# Fitting a helical minibinder to a fungal peptidase A2 domain

The surface covered by this binder is built mostly from loops, where proline, leucine and aromatic side chains lie among charged and polar ones. It belongs to a peptidase A2 domain-containing protein from Rhizopogon vesiculosus, and the binder is a helical chain of 64 residues. All structures and binding effects described here are predicted by computer, not measured in experiments.

Target sequence: MASANELSGCSPKRLWDEYEHTLHRAEDGTITAHHSIPLQCIEVTILGRSFTCILDQGAEIIVMHKDIWQSLGIPLRSDHVMTMESANKSKDAMLGVIENLGFDFGGGEIQLQVQVIKKAPFKILLGRPFYAHTSCVTRDTINGDQNITLSDPNTGKEITIATRNWLKVLGPGF

Starting binder: SIFIRLLAEANERGVDYNELEELLRRPEASRRMMEAFEDLQSGRASLEESADRIVRLAEEARRQ

Predicted structure:
Amino acid sequence: MASANELSGCSPKRLWDEYEHTLHRAEDGTITAHHSIPLQCIEVTILGRSFTCILDQGAEIIVMHKDIWQSLGIPLRSDHVMTMESANKSKDAMLGVIENLGFDFGGGEIQLQVQVIKKAPFKILLGRPFYAHTSCVTRDTINGDQNITLSDPNTGKEITIATRNWLKVLGPGF
Amino acid sequence: SIFIRLLAEANERGVDYNELEELLRRPEASRRMMEAFEDLQSGRASLEESADRIVRLAEEARRQ
């Protein structure tokens, strides 16, 4: 039985309006794809600090901006720099590699290798090595929402995380 | 991805990641950024045109 609040505040039109906003329909009523859905992001804790990370299966590496690396105060291996094809058109070289950095997605740390770069339009980007290392399962829904399920290869522990649209409003006025 | 390429192009033109995050906190700026991405992805705008729109948004924000 629905609660009194649900009965008083839940009209057929209000529920219908919510569903209509998540569907794209052609003129003949056929449900069709949205024009675009931006990339997703998640919050990750590294050494007790939280960072927004962009999720991008099209990227070949995991990348961190040098400012983030400097603020963390951890060692860098400069003799193992990988070539970065085009995630950033900057002329700056990569600075080096953090070979074993714990990323806490909410269920304990998962160890990843991170490339540090001088210039990028983001703080941290999680590319294909993240997806492979965690055996990531991605579930998308028709309204553009997503969750991911990650497995730690060292412990077998699984965690499911709701992601968010990177372009959704982040500030208090949203 | 085209999303990252657009961000990288704006970054090449002087918009850093802190500025991008600040734009996302503003309802009108965020909406206009989303339009620039959608126009690029649909082919209605070139990479250069969409990046220029993001640069102009950042310049407007700096002058407030």
């Amino acid at each position: 039985m629905a609660s009194a609040n649900e009965l008083s505040g839940c009209s057929p039109k209000r529920l219908w309006d919510e569903y209509e906003h998540t569907l794209h329909r052609a003129e003949d009523g056929t449900i069709t794809a949205h024009h675009s859905i931006p990339l997703q992001c998640i919050e990750v804790t590294i050494l007790g600090r939280s960072f927004t990370c962009i999720l991008d299966q099209g990227a070949e590496i995991i990348v961190m901006h040098k400012d983030i690396w400097q603020s963390l105060g951890i060692p860098l291996r400069s003799d193992h720099v990988m070539t970065m094809e085009s995630a950033n058109k900057s002329k700056d070289a990569m600075l080096g590699v953090i070979e074993n950095l714990g990323f806490d997605f909410g269920g304990g740390e998962i160890q990843l290798q991170v490339q540090v770069i001088k210039k990028a339009p983001f703080k941290i980007l999680l590319g294909r090595p993240f997806y492979a290392h965690t055996s990531c399962v991605t579930r998308d829904t028709i309204n553009g929402d997503q969750n991911i399920t990650l497995s730690d290869p060292n412990t077998g522990k699984e965690i499911t995380i709701a992601t968010r649209n990177w372009l959704k409003v982040l500030g208090p006025g949203f | 991805s085209i999303f990252i390429r657009l961000l990288a192009e704006a970054n090449e033109r002087g918009v850093d990641y802190n500025e991008l995050e600040e734009l996302l906190r503003r309802p009108e700026a965020s909406r206009r950024m989303m339009e620039a991405f959608e126009d690029l992805q649909s082919g209605r705008a070139s990479l250069e045109e969409s990046a220029d729109r993001i640069v102009r948004l950042a310049e407007e924000a700096r002058r407030q």

Each trial makes one mutation in the working design, the best binder so far, and is compared with it.

## Trial 1: F3Y

Binder Phe3, in the first helix, rests against target Trp166 and Leu167. With tyrosine, the design ranks about the same, and phenylalanine stays. Tyr3 hydrogen-bonds to target Ser36 and touches Pro38 and Leu167, while binder Ile4 takes up contact with Trp166. The exchange appears to be an even one.

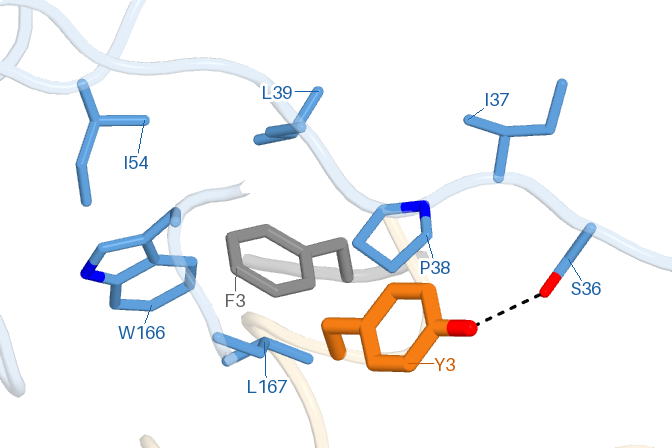
F3Y near target Ser36, Pro38, Trp166 and Leu167, with the old side chain gray, the new one orange and target residues blue. Here and below, any dashes link polar atoms that lie close in one sampled model; only those that persist from model to model count as bonds in the text.

## Trial 2: E9M

Binder Glu9, also in the first helix, has no lasting contact with the target. Methionine leaves predicted binding essentially unchanged and is not kept. It finds no steady partner either, so its hydrophobic chain probably has nothing to bury against.

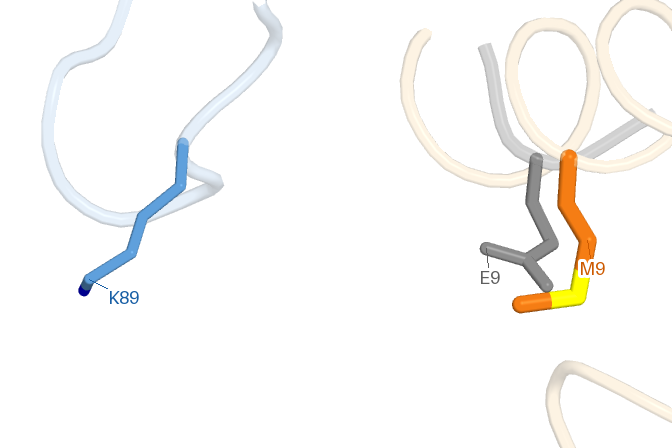
E9M shown with target Lys89.

## Trial 3: R25T

In the second helix, binder Arg25 grazes target Val169, Gly171 and Phe174. The threonine variant ranks level with the working design and is set aside. Its placement is uncertain, but the result suggests that arginine contributes little.

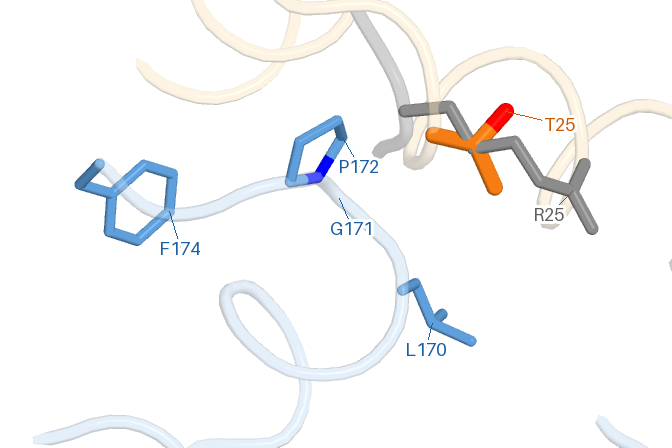
R25T near target Leu170, Gly171, Pro172 and Phe174.

## Trial 4: R25H

Histidine now replaces the same lightly engaged Arg25. Again the ranking hardly moves, and arginine remains. This variant cannot be placed reliably either, though two unlike replacements without effect point to a tolerant position.

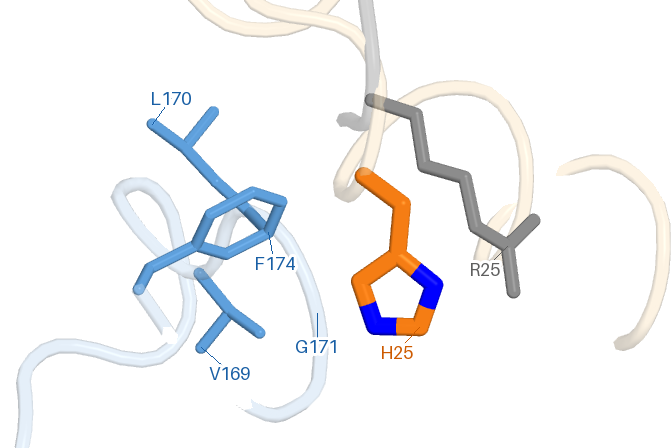
R25H near target Val169, Leu170, Gly171 and Phe174.

## Trial 5: F3L

Leucine replaces the binder's Phe3 ring, which lies on target Trp166 and Leu167. Predicted binding is similar, and the mutation is dropped. The new contacts are uncertain, but a large hydrophobic side chain may suffice here, aromatic or not.

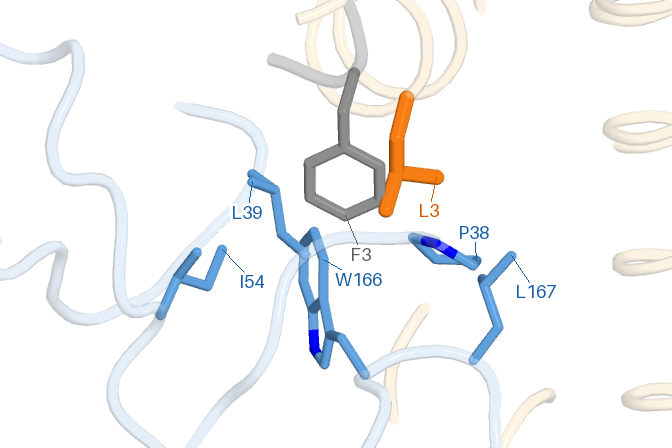
F3L near target Pro38, Leu39, Trp166 and Leu167.

## Trial 6: E21W

Binder Glu21, in the second helix, forms a salt bridge with target Lys123. Tryptophan is computed to be unfavorable and is rejected. No dependable binding geometry emerges. Losing the charge pair is a plausible cause, although the added bulk could also matter.

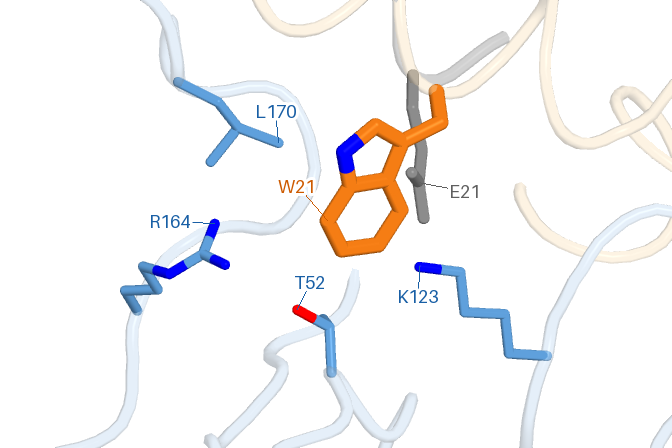
E21W near target Thr52, Lys123, Arg164 and Leu170, with the variant superimposed on the earlier design.

## Trial 7: Y17W

One helical turn away, binder Tyr17 nestles against target His65, Pro121, Phe122 and Lys123. The design ranks lower with tryptophan, so tyrosine stays. The variant's position is unresolved, but its double ring may fit poorly where a single ring sits well.

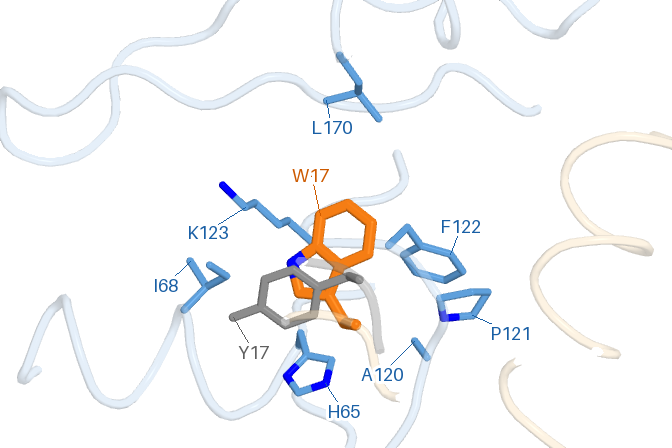
Y17W near target His65, Pro121, Phe122 and Lys123.

## Trial 8: A8F

Binder Ala8, in the first helix, only brushes target Pro121. Predicted binding is stronger with phenylalanine, and A8F enters the working design. The ring reaches target Met84, Ala87, Ala120, Pro121 and Phe122, while binder Phe3 loses contact with Leu167. The gain probably comes from covering nonpolar surface beyond the reach of alanine's methyl group.

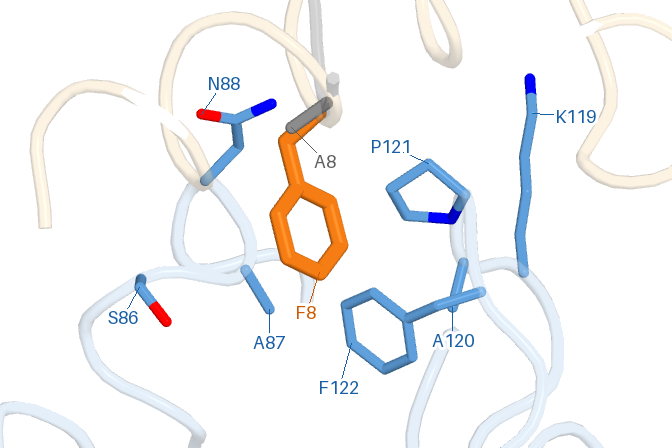
A8F near target Ala87, Ala120, Pro121 and Phe122.

## Trial 9: Y17I

In the updated design, binder Tyr17 retains its earlier neighbors and also touches and hydrogen-bonds to target Asp67. Isoleucine ranks worse and is discarded. Its contacts cannot be assigned with confidence. Taken with Y17W, the result suggests that this site favors tyrosine's flat ring and hydroxyl over hydrophobicity alone.

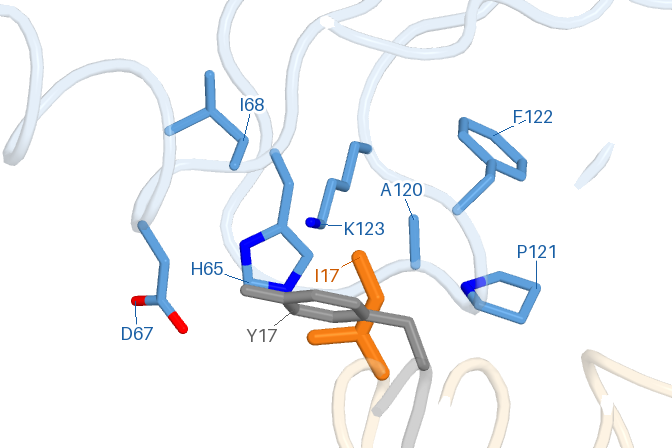
Y17I near target His65, Asp67, Pro121, Phe122 and Lys123.

## Trial 10: S1N

Binder Ser1, just ahead of the first helix, touches target Leu39. Asparagine ranks higher, and S1N joins A8F in the working design. Asn1 touches the same leucine, and binder Phe8 loses contact with Ala87, so the contacts do not explain the gain.

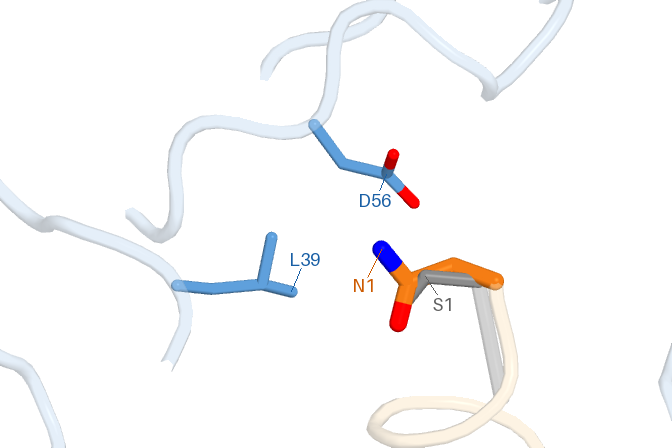
S1N near target Leu39 and Asp56.

## Trial 11: E38S

Binder Glu38, in the third helix, makes glancing contact with target Ser36. Serine weakens predicted binding and is not adopted. Ser38 has no stable partner, and binder Ile4 loses a contact with target Leu125. Serine may be too short to reach the target.

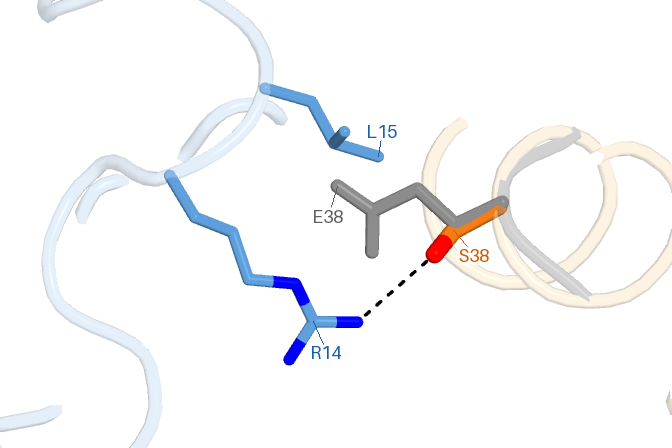
E38S with target Arg14 and Leu15, the earlier binder superimposed on the variant.

## Trial 12: E38I

Isoleucine next replaces binder Glu38 at its light contact with target Ser36. This mutation is also computed to be unfavorable, and glutamate stays. Ile38 finds no steady partner, and the binder shifts. Its Phe3 and Met34 meet target Trp16, but Ile4 leaves Leu125, Phe8 leaves Ala120 and Leu24 leaves Trp166. A longer, polar side chain may better support the previous arrangement.

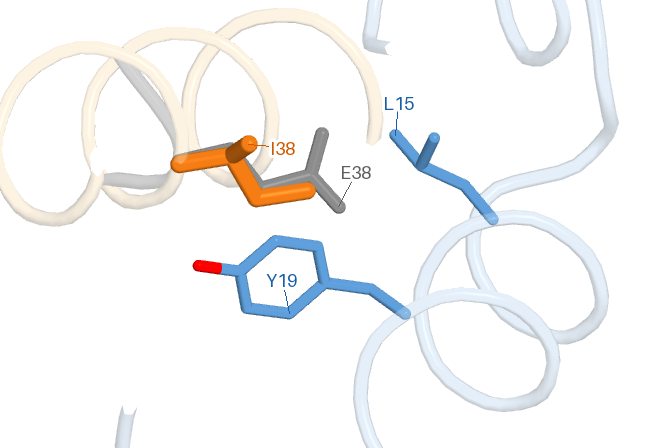
E38I with target Leu15 and Tyr19, the earlier binder superimposed on the variant.

## Trial 13: E12F

Binder Glu12, in the first helix, skims target Asn88, Ser90 and Lys119. With phenylalanine the design ranks far worse, and the mutation is rejected. The variant has no reliable placement. A nonpolar ring might suit these polar neighbors poorly, but such faint original contacts do not explain so large a loss.

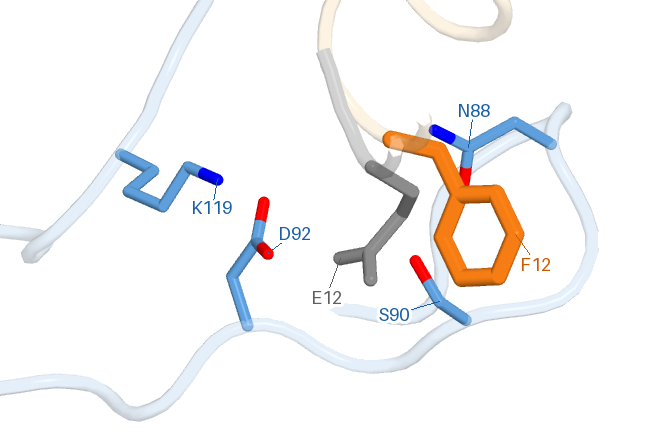
E12F near target Asn88, Ser90, Asp92 and Lys119.

## Trial 14: L24A

Binder Leu24, in the second helix, presses against target Trp166, Leu167 and Leu170. Predicted binding is far stronger with alanine, and L24A is added to the working design.

Ala24 still touches Trp166 and Leu167, and its backbone now hydrogen-bonds to that of target Lys168. The binder shifts: Ser30 meets Leu167 and hydrogen-bonds to the Lys168 backbone, and Phe3 contacts Trp166. Meanwhile, binder Asn11 and Phe37 lose contacts with Ala120 and Leu167, respectively. Leucine probably held the chains apart, whereas alanine lets them approach closely enough for backbone hydrogen bonding.

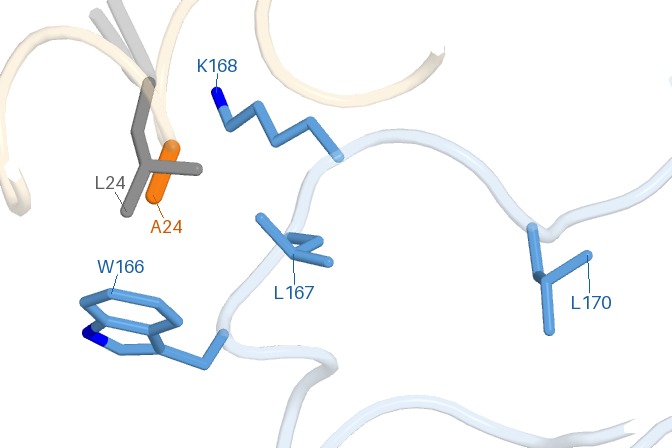
L24A near target Trp166, Leu167, Lys168 and Leu170.

## Trial 15: E38K

Binder Glu38 now hydrogen-bonds to target Ser36. Reversing its charge with lysine leaves the ranking much as it was, so glutamate is retained. Lys38 leans on target Phe174, while binder Met34 loses contact with Ser36. Length and polarity may matter more than the sign of the charge, although serine and isoleucine were tested before L24A.

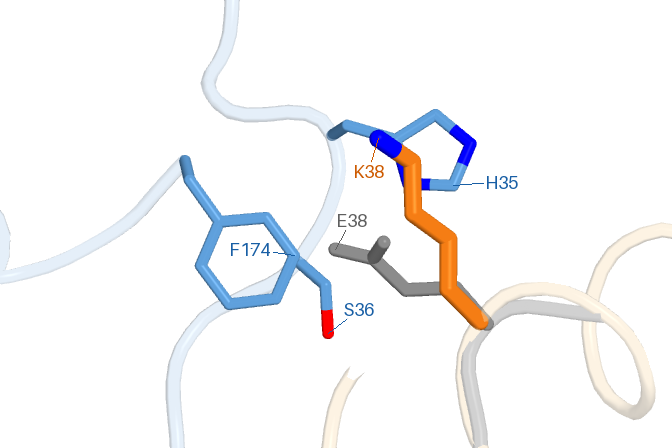
E38K near target His35, Ser36 and Phe174.

## Trial 16: E12W

Binder Glu12 now lies at the fringe of target Lys91 and Lys119. Tryptophan makes no clear difference to predicted binding and is not kept. Its ring settles against target Lys89. Bulk alone therefore seems an inadequate explanation for the E12F result, though the working design has changed in between.

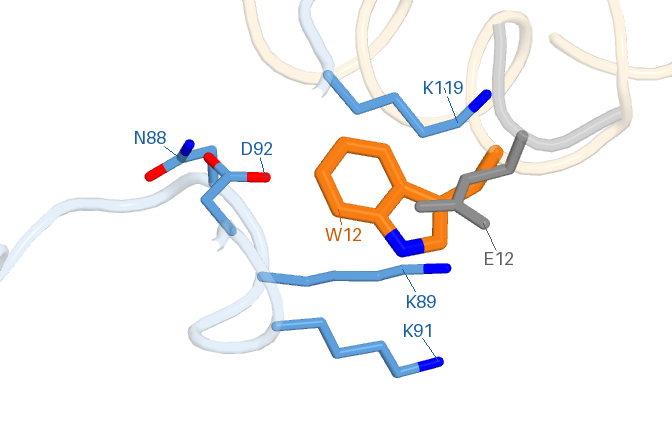
E12W near target Asn88, Lys89, Lys91 and Lys119.

## The resulting design

The best design carries S1N, A8F and L24A. It ranks far better than the starting binder, and its interface is predicted with confidence.

Final binder: NIFIRLLFEANERGVDYNELEELARRPEASRRMMEAFEDLQSGRASLEESADRIVRLAEEARRQ

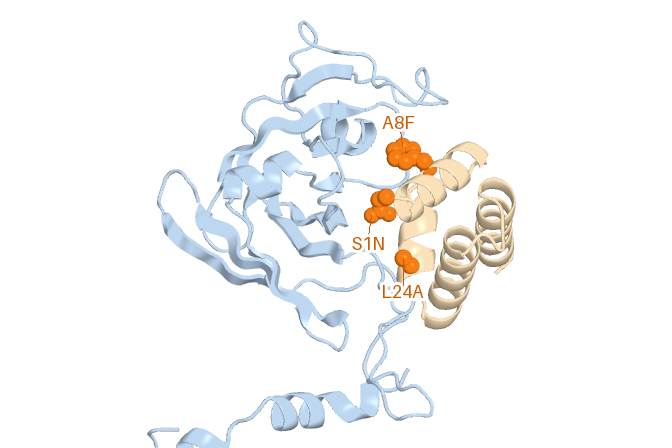
The final complex, with the target pale blue, the binder pale orange and the mutated side chains as orange spheres.

## What this target wants from a binder

The predictions favor covering two nonpolar patches. Around target Pro121, binder Leu7, Phe8, Asn11, Tyr17 and Leu20 supply the packing, with phenylalanine preferred to alanine at position 8. Around target Trp166 and Leu167, binder Phe3, Met33 and Met34 provide hydrophobic contact, while position 24 is best kept small, apparently so that its backbone and Ser30 can hydrogen-bond to the target's Lys168 backbone.

The favored polar partners on the binder are Tyr17 for target Asp67, Glu21 for Lys123, and a long polar side chain at position 38 near Ser36. Asparagine is preferred to serine at position 1 for unclear reasons, and positions 3, 9 and 25 tolerate the replacements tried. The predictions argue against phenylalanine at 12, tryptophan or isoleucine at 17, tryptophan at 21, leucine at 24, and serine or isoleucine at 38.